# Mutating a nanobody against a streptococcal glycosyl transferase

The starting design was a 122-residue nanobody modelled against a family 8 glycosyl transferase from Streptococcus.

Target sequence: MEHLEFLIKALPDVHFHILAHTTFASQVVDLQRYLNVTIYPGFNRYNFENVLSKVDFYLDINHFNEIMNITQEIHNLGKPIFAFDNTSKDPTGGSQIFSSQTPETMVVAIKAYLNSLDK

Starting nanobody: EVQLQASGGGFVQPGGSLRLSCAASGATSNVLASGWFRQAPGKEREFVSAIVLGRGTKHYYADSVKGRFTISRDNSKNTVYLQMNSLRAEDTATYYCAWFLLDSGGLIYPYWGQGTQVTVSS

Backbone model:
């Protein structure tokens, strides 16, 4: 996952939900040491839909193909997608695309989005 | 359309100070954040500082500049500033301002100004 640990450290007020139905790499499992991270090792449709209903945005930062058509489902919920130029998989072109060379640009955009959501 | 004018760069000795300004004109009503990035020749553009607006203004700094640089904003002038103190040779770069605006589709993209050169040399 592109820049995942950097994003977790840069966004301590954001809770990261990490889902996969395959074995995680050890460096991903190690991210459980952060208080703002939850890993779902037994991915299933129920966990996916439950998490999807609660999140404020989606990070399209994995180099592999998406699971369960997630970009379309996030768009259907009207929630933003942030991606890096080398990870974006959204065929609709509705994702916010950032340079993987300057990941803080994404961090600033995420912080600005979340700060705009308050009551 | 927003237009950004960055200024205040120049030549300074190590330990000196400079103040950069980035004035925005045009449609700025949906600005959510402003920031500074820098790029030295042969290097990638790197983050320096940002100011995030809204529910309580928040300030962010790269570790390399914390305690030496201060970002501020004058809303009445649509201008963001970077006060750079205790300048070092490694601060030499072209400094770019960016303004993060919310578009009509709900997307947040940076708009970049022209760079201003900062040169710190002993």
């Amino acid at each position: 996952m592109e820049h995942l640990e950097f994003l977790i450290k840069a966004l301590p007020d954001v809770h990261f939900h990490i889902l996969a139905h395959t074995t995680f790499a050890s460096q991903v499992v190690d991210l459980q040491r952060y208080l703002n991270v939850t890993i779902y090792p037994g991915f299933n449709r129920y966990n996916f839909e439950n998490v999807l209903s609660k999140v404020d945005f989606y990070l399209d930062i994995n180099h592999f193909n998406e699971i369960m058509n997630i970009t379309q489902e996030i768009h259907n919920l009207g929630k933003p997608i942030f991606a890096f130029d080398n990870t974006s998989k959204d065929p609709t072109g509705g994702s916010q695309i950032f340079s993987s060379q300057t990941p803080e640009t994404m961090v600033v955009a995420i912080k600005a989005y979340l700060n705009s959501l308050d009551k | 359309e927003v237009q950004l004018q960055a200024s205040g760069g120049g030549f300074v000795q190590p330990g000196g100070s400079l103040r950069l300004s980035c004035a925005a004109s045009g449609a700025t009503s949906n600005v959510l954040a402003s920031g500074w990035f820098r790029q030295a020749p042969g290097k990638e553009r790197e983050f320096v500082s940002a100011i995030v607006l809204g529910r309580g203004t928040k300030h962010y700094y790269a570790d390399s500049v914390k305690g030496r640089f201060t970002i501020s904003r004058d809303n009445s002038k649509n201008t963001v500033y970077l006060q750079m103190n205790s300048l070092r040779a490694e601060d030499t770069a072209t400094y770019y301002c960016a303004w993060f605006l919310l578009d009509s589709g709900g997307l947040i993209y940076p708009y970049w100004g022209q760079g201003t050169q900062v040169t710190v040399s002993s």

All structures and changes in binding were computed, and none was checked by measurement. Numbering is sequential along each chain and follows no antibody scheme.

The nanobody lay across a target helix. In its binding loops, Leu32 (CDR1) touched target Ala112 and Ser116, Val52 (CDR2) met target Lys111 and Asn115, and Phe100 (CDR3) covered target Thr105, Val108 and Ala109. Framework residues flanked these contacts, and CDR3 also reached a strand at target Gln96. Each variant was built on and compared with the reference, the best design so far.

## Leu32Phe

Binder Leu32, resting against target Ala112 and Ser116, became phenylalanine. Following this mutation, the target was predicted to be bound far worse than by the reference. No reliable pose emerged, perhaps because a rigid ring fitted poorly so near the helix.

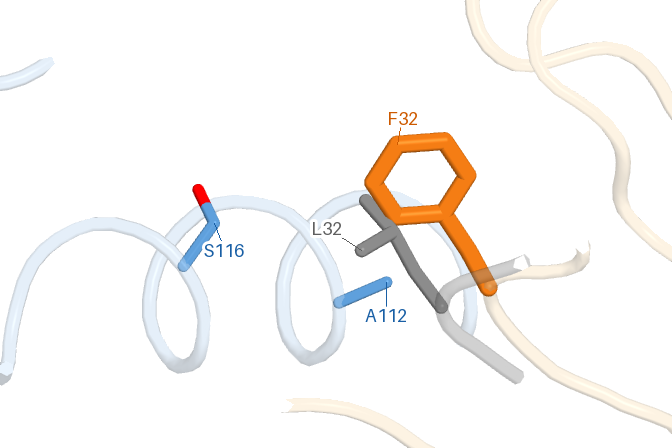
Leu32Phe is shown with the old side chain gray, the new one orange, and target Ala112 and Ser116 blue. In every panel, a dashed line is a polar contact in that particular model; the description keeps to bonds found in a majority of the models.

## Arg55Trp + Ile108Phe

Binder Arg55 touched target Asp118 and Lys119, while binder Ile108 met target Ala109 and Tyr113. The computed outcome of making both aromatic was a loss of binding. Trp55 retained only target Asp118. Phe108 kept a backbone hydrogen bond to target Gln96 and leaned on that residue instead of the helix. Either change could have been responsible.

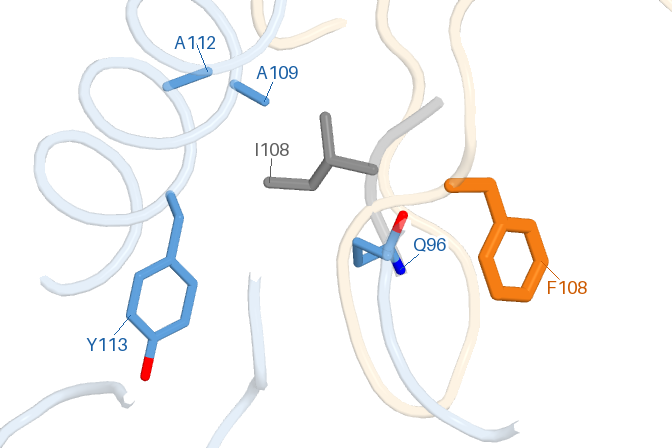
Ile108Phe is shown with target Gln96, Ala109 and Tyr113.

## Phe100Ala + Leu107Tyr

Binder Phe100 covered target Thr105, Val108 and Ala109, and binder Leu107 touched target Gln96. The model estimated that the two mutations greatly diminished binding, and it could not place the nanobody reliably. Removing the central ring plausibly left a cavity, although Tyr107 may have contributed.

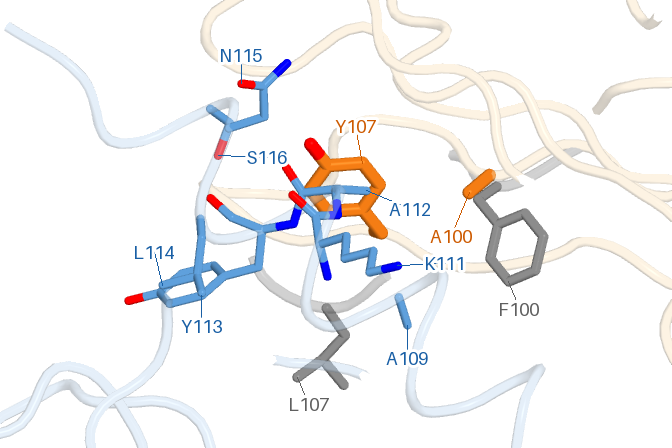
Phe100Ala + Leu107Tyr is overlaid on the reference pose, with target Ala109, Ala112 and Tyr113.

## Leu32Tyr + Arg55Ser

Binder Leu32 lay against target Ala112 and Ser116, and binder Arg55 against target Asp118 and Lys119. If tested, this variant would be expected to fall far behind the reference. Its pose was uncertain. The ring at position 32 was a likely cause, given Leu32Phe, but serine also removed a positive charge near an aspartate.

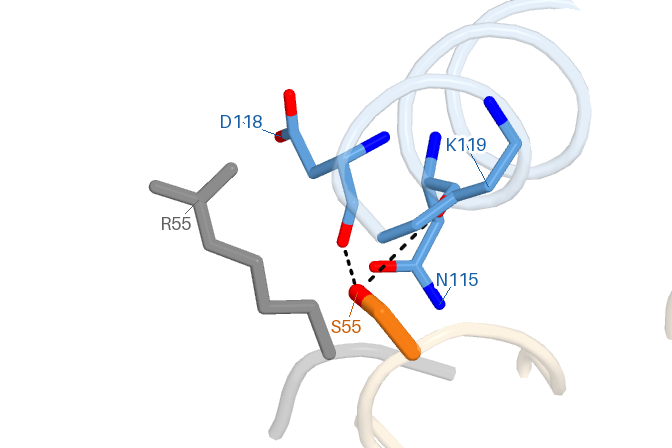
Arg55Ser is shown with target Asn115, Asp118 and Lys119.

## Leu53Phe + Gly54Ile

The backbone of binder Leu53 hydrogen-bonded to target Asn115, which binder Gly54 only grazed. Introduced together, these mutations were a large predicted setback for binding. No dependable complex resulted. Glycine allows backbone turns that isoleucine resists, so the loop may have been distorted.

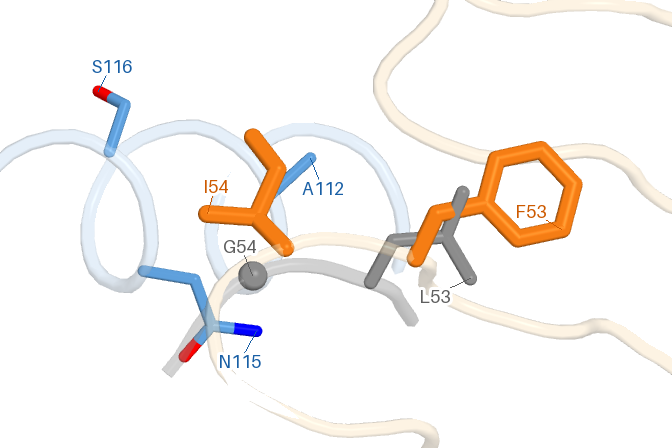
Leu53Phe + Gly54Ile is shown with target Ala112, Asn115 and Ser116.

## Val52Asp + Tyr109Phe

Binder Val52 touched target Lys111 and Asn115, and binder Tyr109 hydrogen-bonded to the backbone of target Ser95. After both mutations, modelled binding was far worse than the reference's, with no settled pose. Burying a carboxylate is costly and phenylalanine lacks tyrosine's hydroxyl, so either might have mattered.

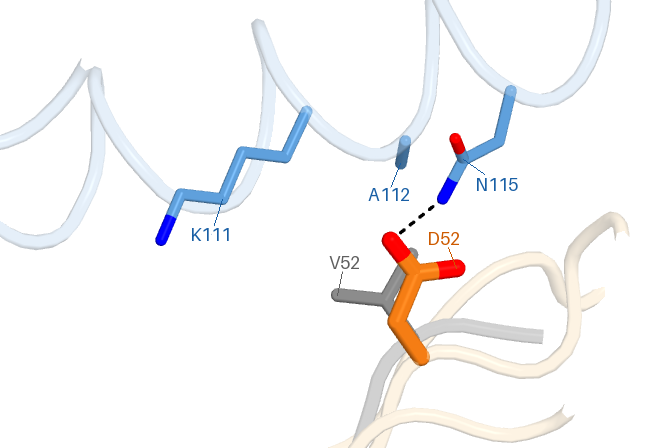
Val52Asp is shown with target Lys111, Ala112 and Asn115.

## Phe100Tyr + Pro110Leu

Binder Phe100 and Pro110 both touched target Thr105, with the ring extending over target Val108 and Ala109. The predicted outcome for engagement of the target was an improvement, and this variant became the reference.

Tyr100 preserved the ring's contacts and added a hydrogen bond to the backbone of target Thr105, against which binder Leu110 and Trp112 also rested. The backbone of binder Gly56 gained a bond to target Asn115. Some contacts disappeared, including those of binder Ile108 with target Ala109 and binder Tyr109 with target Ser95. The hydroxyl may have anchored the ring, but neither mutation was tried alone.

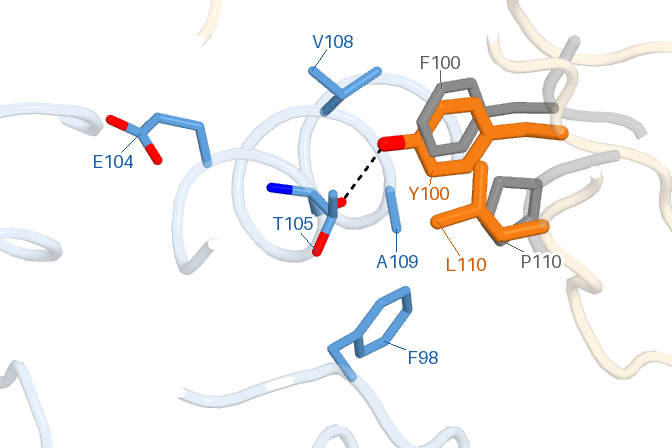
Phe100Tyr + Pro110Leu is shown with target Thr105, Val108 and Ala109.

## Tyr100Leu

Binder Tyr100 bonded to target Thr105 and covered target Val108 and Ala109. The model estimated that leucine here sharply weakened binding, and it found no convincing pose. Hydrophobicity alone apparently could not replace a broad, flat ring.

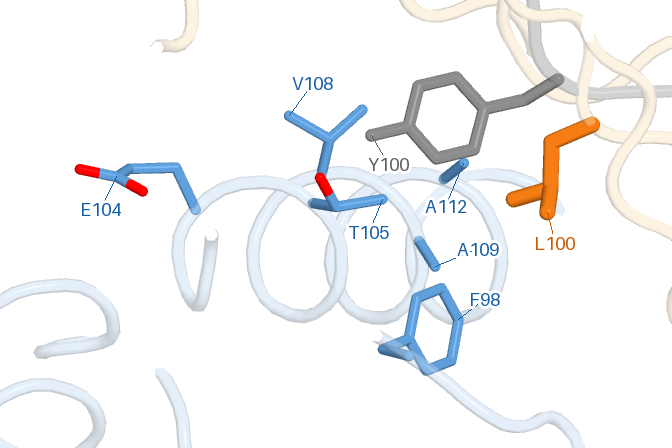
Tyr100Leu is shown with target Thr105, Val108 and Ala109.

## Leu53Ile + Ile108Met

Binder Leu53 and Ile108 made backbone hydrogen bonds to target Asn115 and Gln96, respectively. In a test, this variant would be expected to come out about level with the reference, and it was not carried forward. Both bonds survived. Met108 reached target Ala109 and Tyr113, while binder Leu32 lost target Ala112 and binder Leu107 lost target Gln96. Gains and losses may have cancelled.

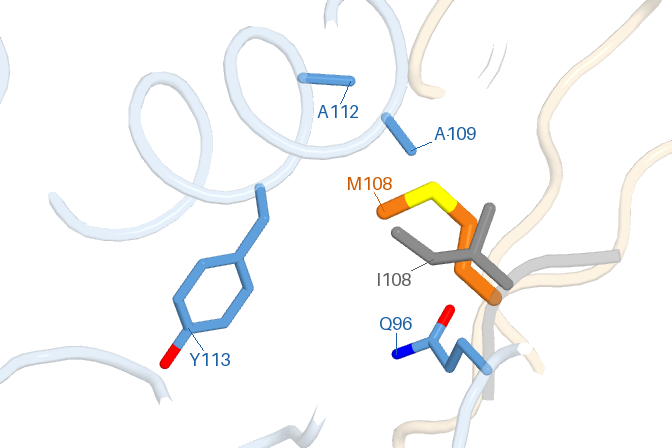
Ile108Met is shown with target Gln96, Ala109 and Tyr113.

## Gly54Arg + Tyr100His

Binder Gly54 brushed target Asn115, and binder Tyr100 lay on the helix around target Thr105. Together, the mutations were a severe setback for computed binding, leaving the pose unresolved. Histidine may have been too small and polar for this patch, or CDR2 may have needed its glycine.

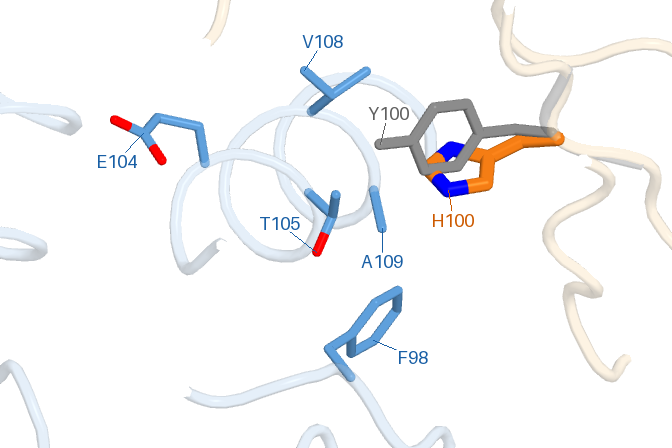
Tyr100His is overlaid on the reference pose, with target Thr105, Val108 and Ala109.

## Leu102Arg

Binder Leu102 had no lasting contact with the target. Following its mutation to arginine, the target was predicted to be bound better, and the variant became the reference. Arg102 hydrogen-bonded to target Ser116. Its long, polar side chain probably helped by reaching a partner that leucine could not use.

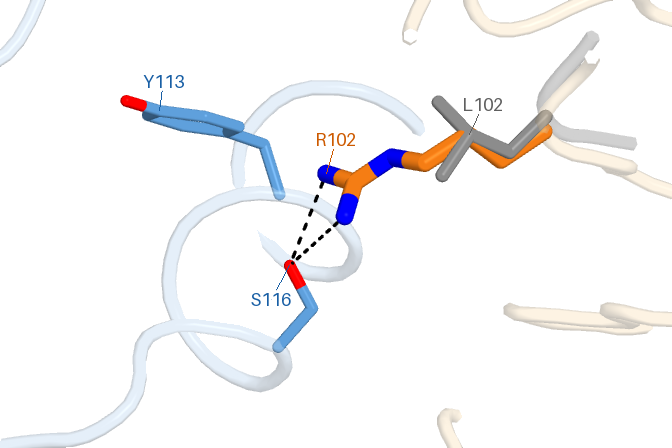
Leu102Arg is shown with target Tyr113 and Ser116.

## Gly56Leu + Asp103Arg

Binder Gly56 bonded through its backbone to target Asn115, whereas binder Asp103 had no consistent partner on the target. The modelled outcome was improved binding, and both mutations entered the reference. Leu56 kept the bond and Arg103 gained no steady contact. Binder Glu44 lost target Gln101, and binder Arg55 lost a backbone bond to target Asn115. These contacts did not explain the gain.

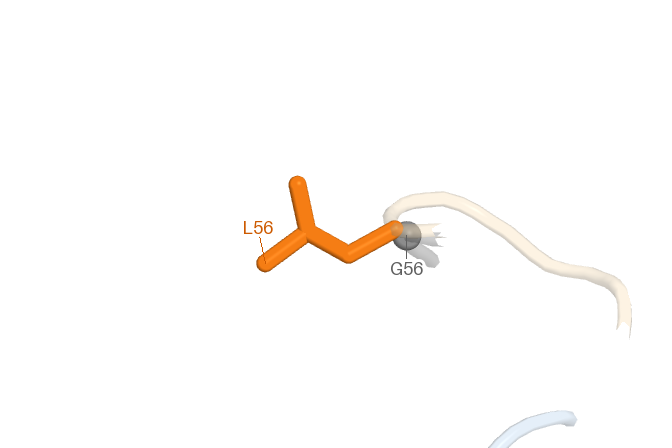
Gly56Leu is shown with no target residue near enough to draw.

## Leu32Ile + Ala33Leu

Binder Leu32 touched target Ala112, and binder Ala33 skimmed target Val108 and Ala112. By the model's estimate, these mutations greatly reduced binding. No trustworthy pose remained. Branching nearer the backbone at 32, or added bulk at 33, may have crowded the helix.

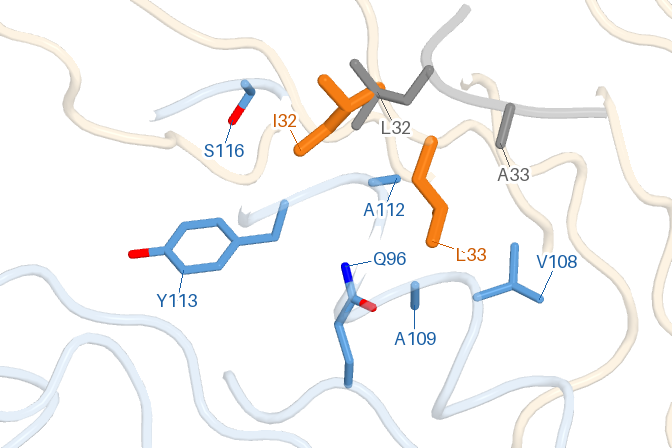
Leu32Ile + Ala33Leu is shown with target Val108, Ala112 and Ser116.

## Tyr100Gly

This mutation removed the binder side chain spanning target Thr105, Val108 and Ala109. If tested, the variant would be expected to trail the reference by a wide margin. It could not be positioned confidently, probably because glycine offered neither the ring's surface nor its hydrogen bond and also loosened the loop.

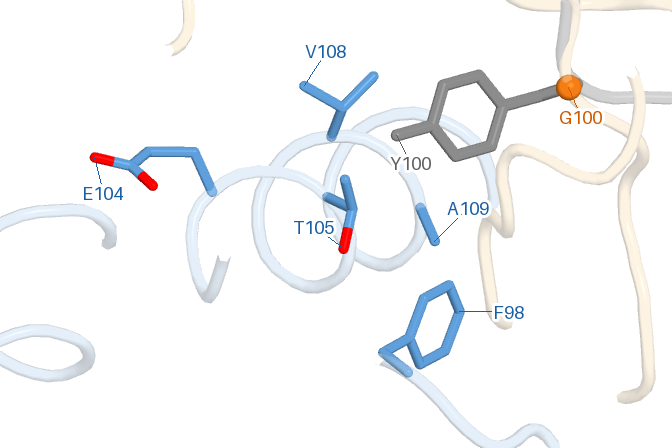
Tyr100Gly is overlaid on the reference pose, with target Thr105, Val108 and Ala109.

## Leu56Gly + Tyr100Arg

Binder Leu56 bonded to target Asn115, and binder Tyr100 to target Thr105. In this nanobody, the pair of mutations was a major predicted setback, with no well-defined pose. Earlier references had tolerated Gly56, so the likelier cause was a flexible, charged arginine on a largely nonpolar patch.

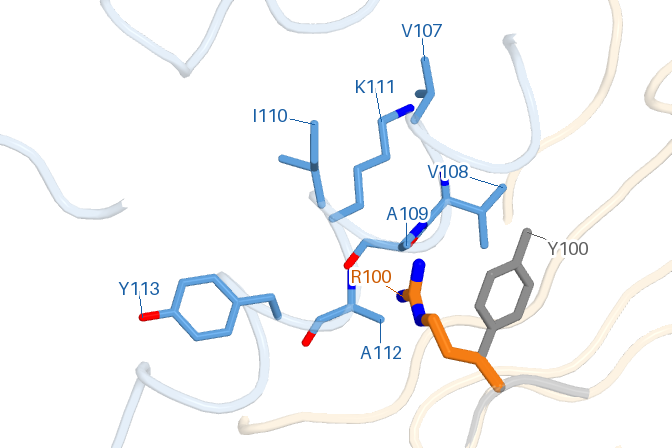
Tyr100Arg is overlaid on the reference pose, with target Val108, Ala109 and Ala112.

## Thr28Ile + Leu110Asp

Binder Thr28 made no stable target contact, while binder Leu110 rested on target Thr105. After these mutations, predicted binding was worse than the reference's. Ile28 remained unengaged, and Asp110 left target Thr105 and only grazed target Phe98. Losing that nonpolar contact probably outweighed a new one between binder Arg45 and target Thr102.

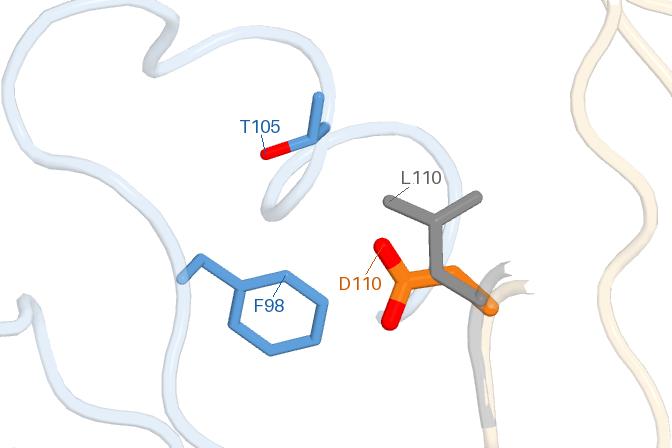
Leu110Asp is shown with target Phe98 and Thr105.

## Leu32Arg + Arg55Leu

Binder Leu32 touched target Ala112. Binder Arg55 formed a salt bridge with target Asp118 and a hydrogen bond to the backbone of target Lys119. The computed outcome of the two mutations was a loss of binding. Arg32 scarcely met target Ala112, Leu55 merely rested on target Lys119, and binder Arg102 lost its bond to target Ser116. The missing polar contacts plausibly mattered, though the two mutations' effects could not be separated.

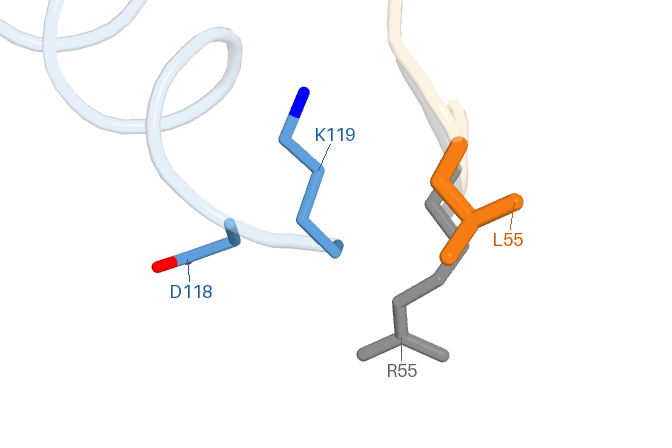
Arg55Leu is shown with target Asp118 and Lys119.

## Phe100Tyr + Pro110Leu + Leu102Arg + Gly56Leu + Asp103Arg

The best design carried these five mutations. It had a confidently modelled interface and was predicted to bind far better than the starting nanobody.

Final nanobody: EVQLQASGGGFVQPGGSLRLSCAASGATSNVLASGWFRQAPGKEREFVSAIVLGRLTKHYYADSVKGRFTISRDNSKNTVYLQMNSLRAEDTATYYCAWYLRRSGGLIYLYWGQGTQVTVSS

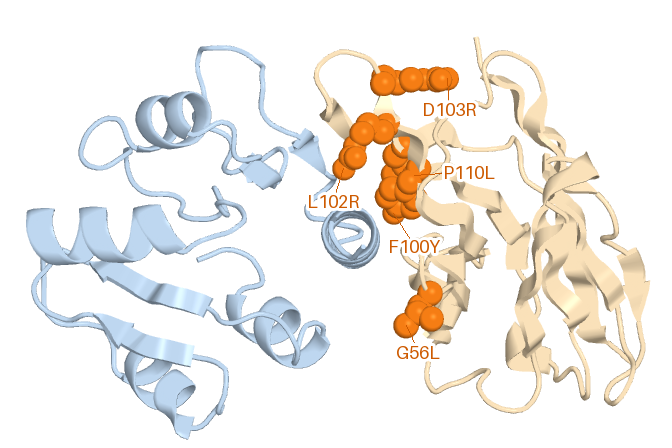
The final complex is shown with the target pale blue, the binder pale orange and the mutated side chains as orange spheres.

The predictions favored a six-membered aromatic ring at binder position 100, over target Thr105, Val108 and Ala109, with tyrosine adding a hydrogen bond. Around it they favored modest nonpolar side chains at binder positions 32, 52 and 110, supported by framework Phe37, Phe47, Ala50, Tyr60 and Trp112. Toward the end of the helix they favored long polar side chains, with binder Arg102 reaching target Ser116 and binder Arg55 pairing with target Asp118. Backbone hydrogen bonds tied binder positions 53 and 56 to target Asn115, and position 108 to target Gln96, each with more than one side chain.

The clearest things to avoid in the binder, on these predictions, were losing the ring at 100 and adding one at 32. Paired mutations argued less directly against aspartate at 52 or 110, bulk at 33 or 54, and replacing Arg55.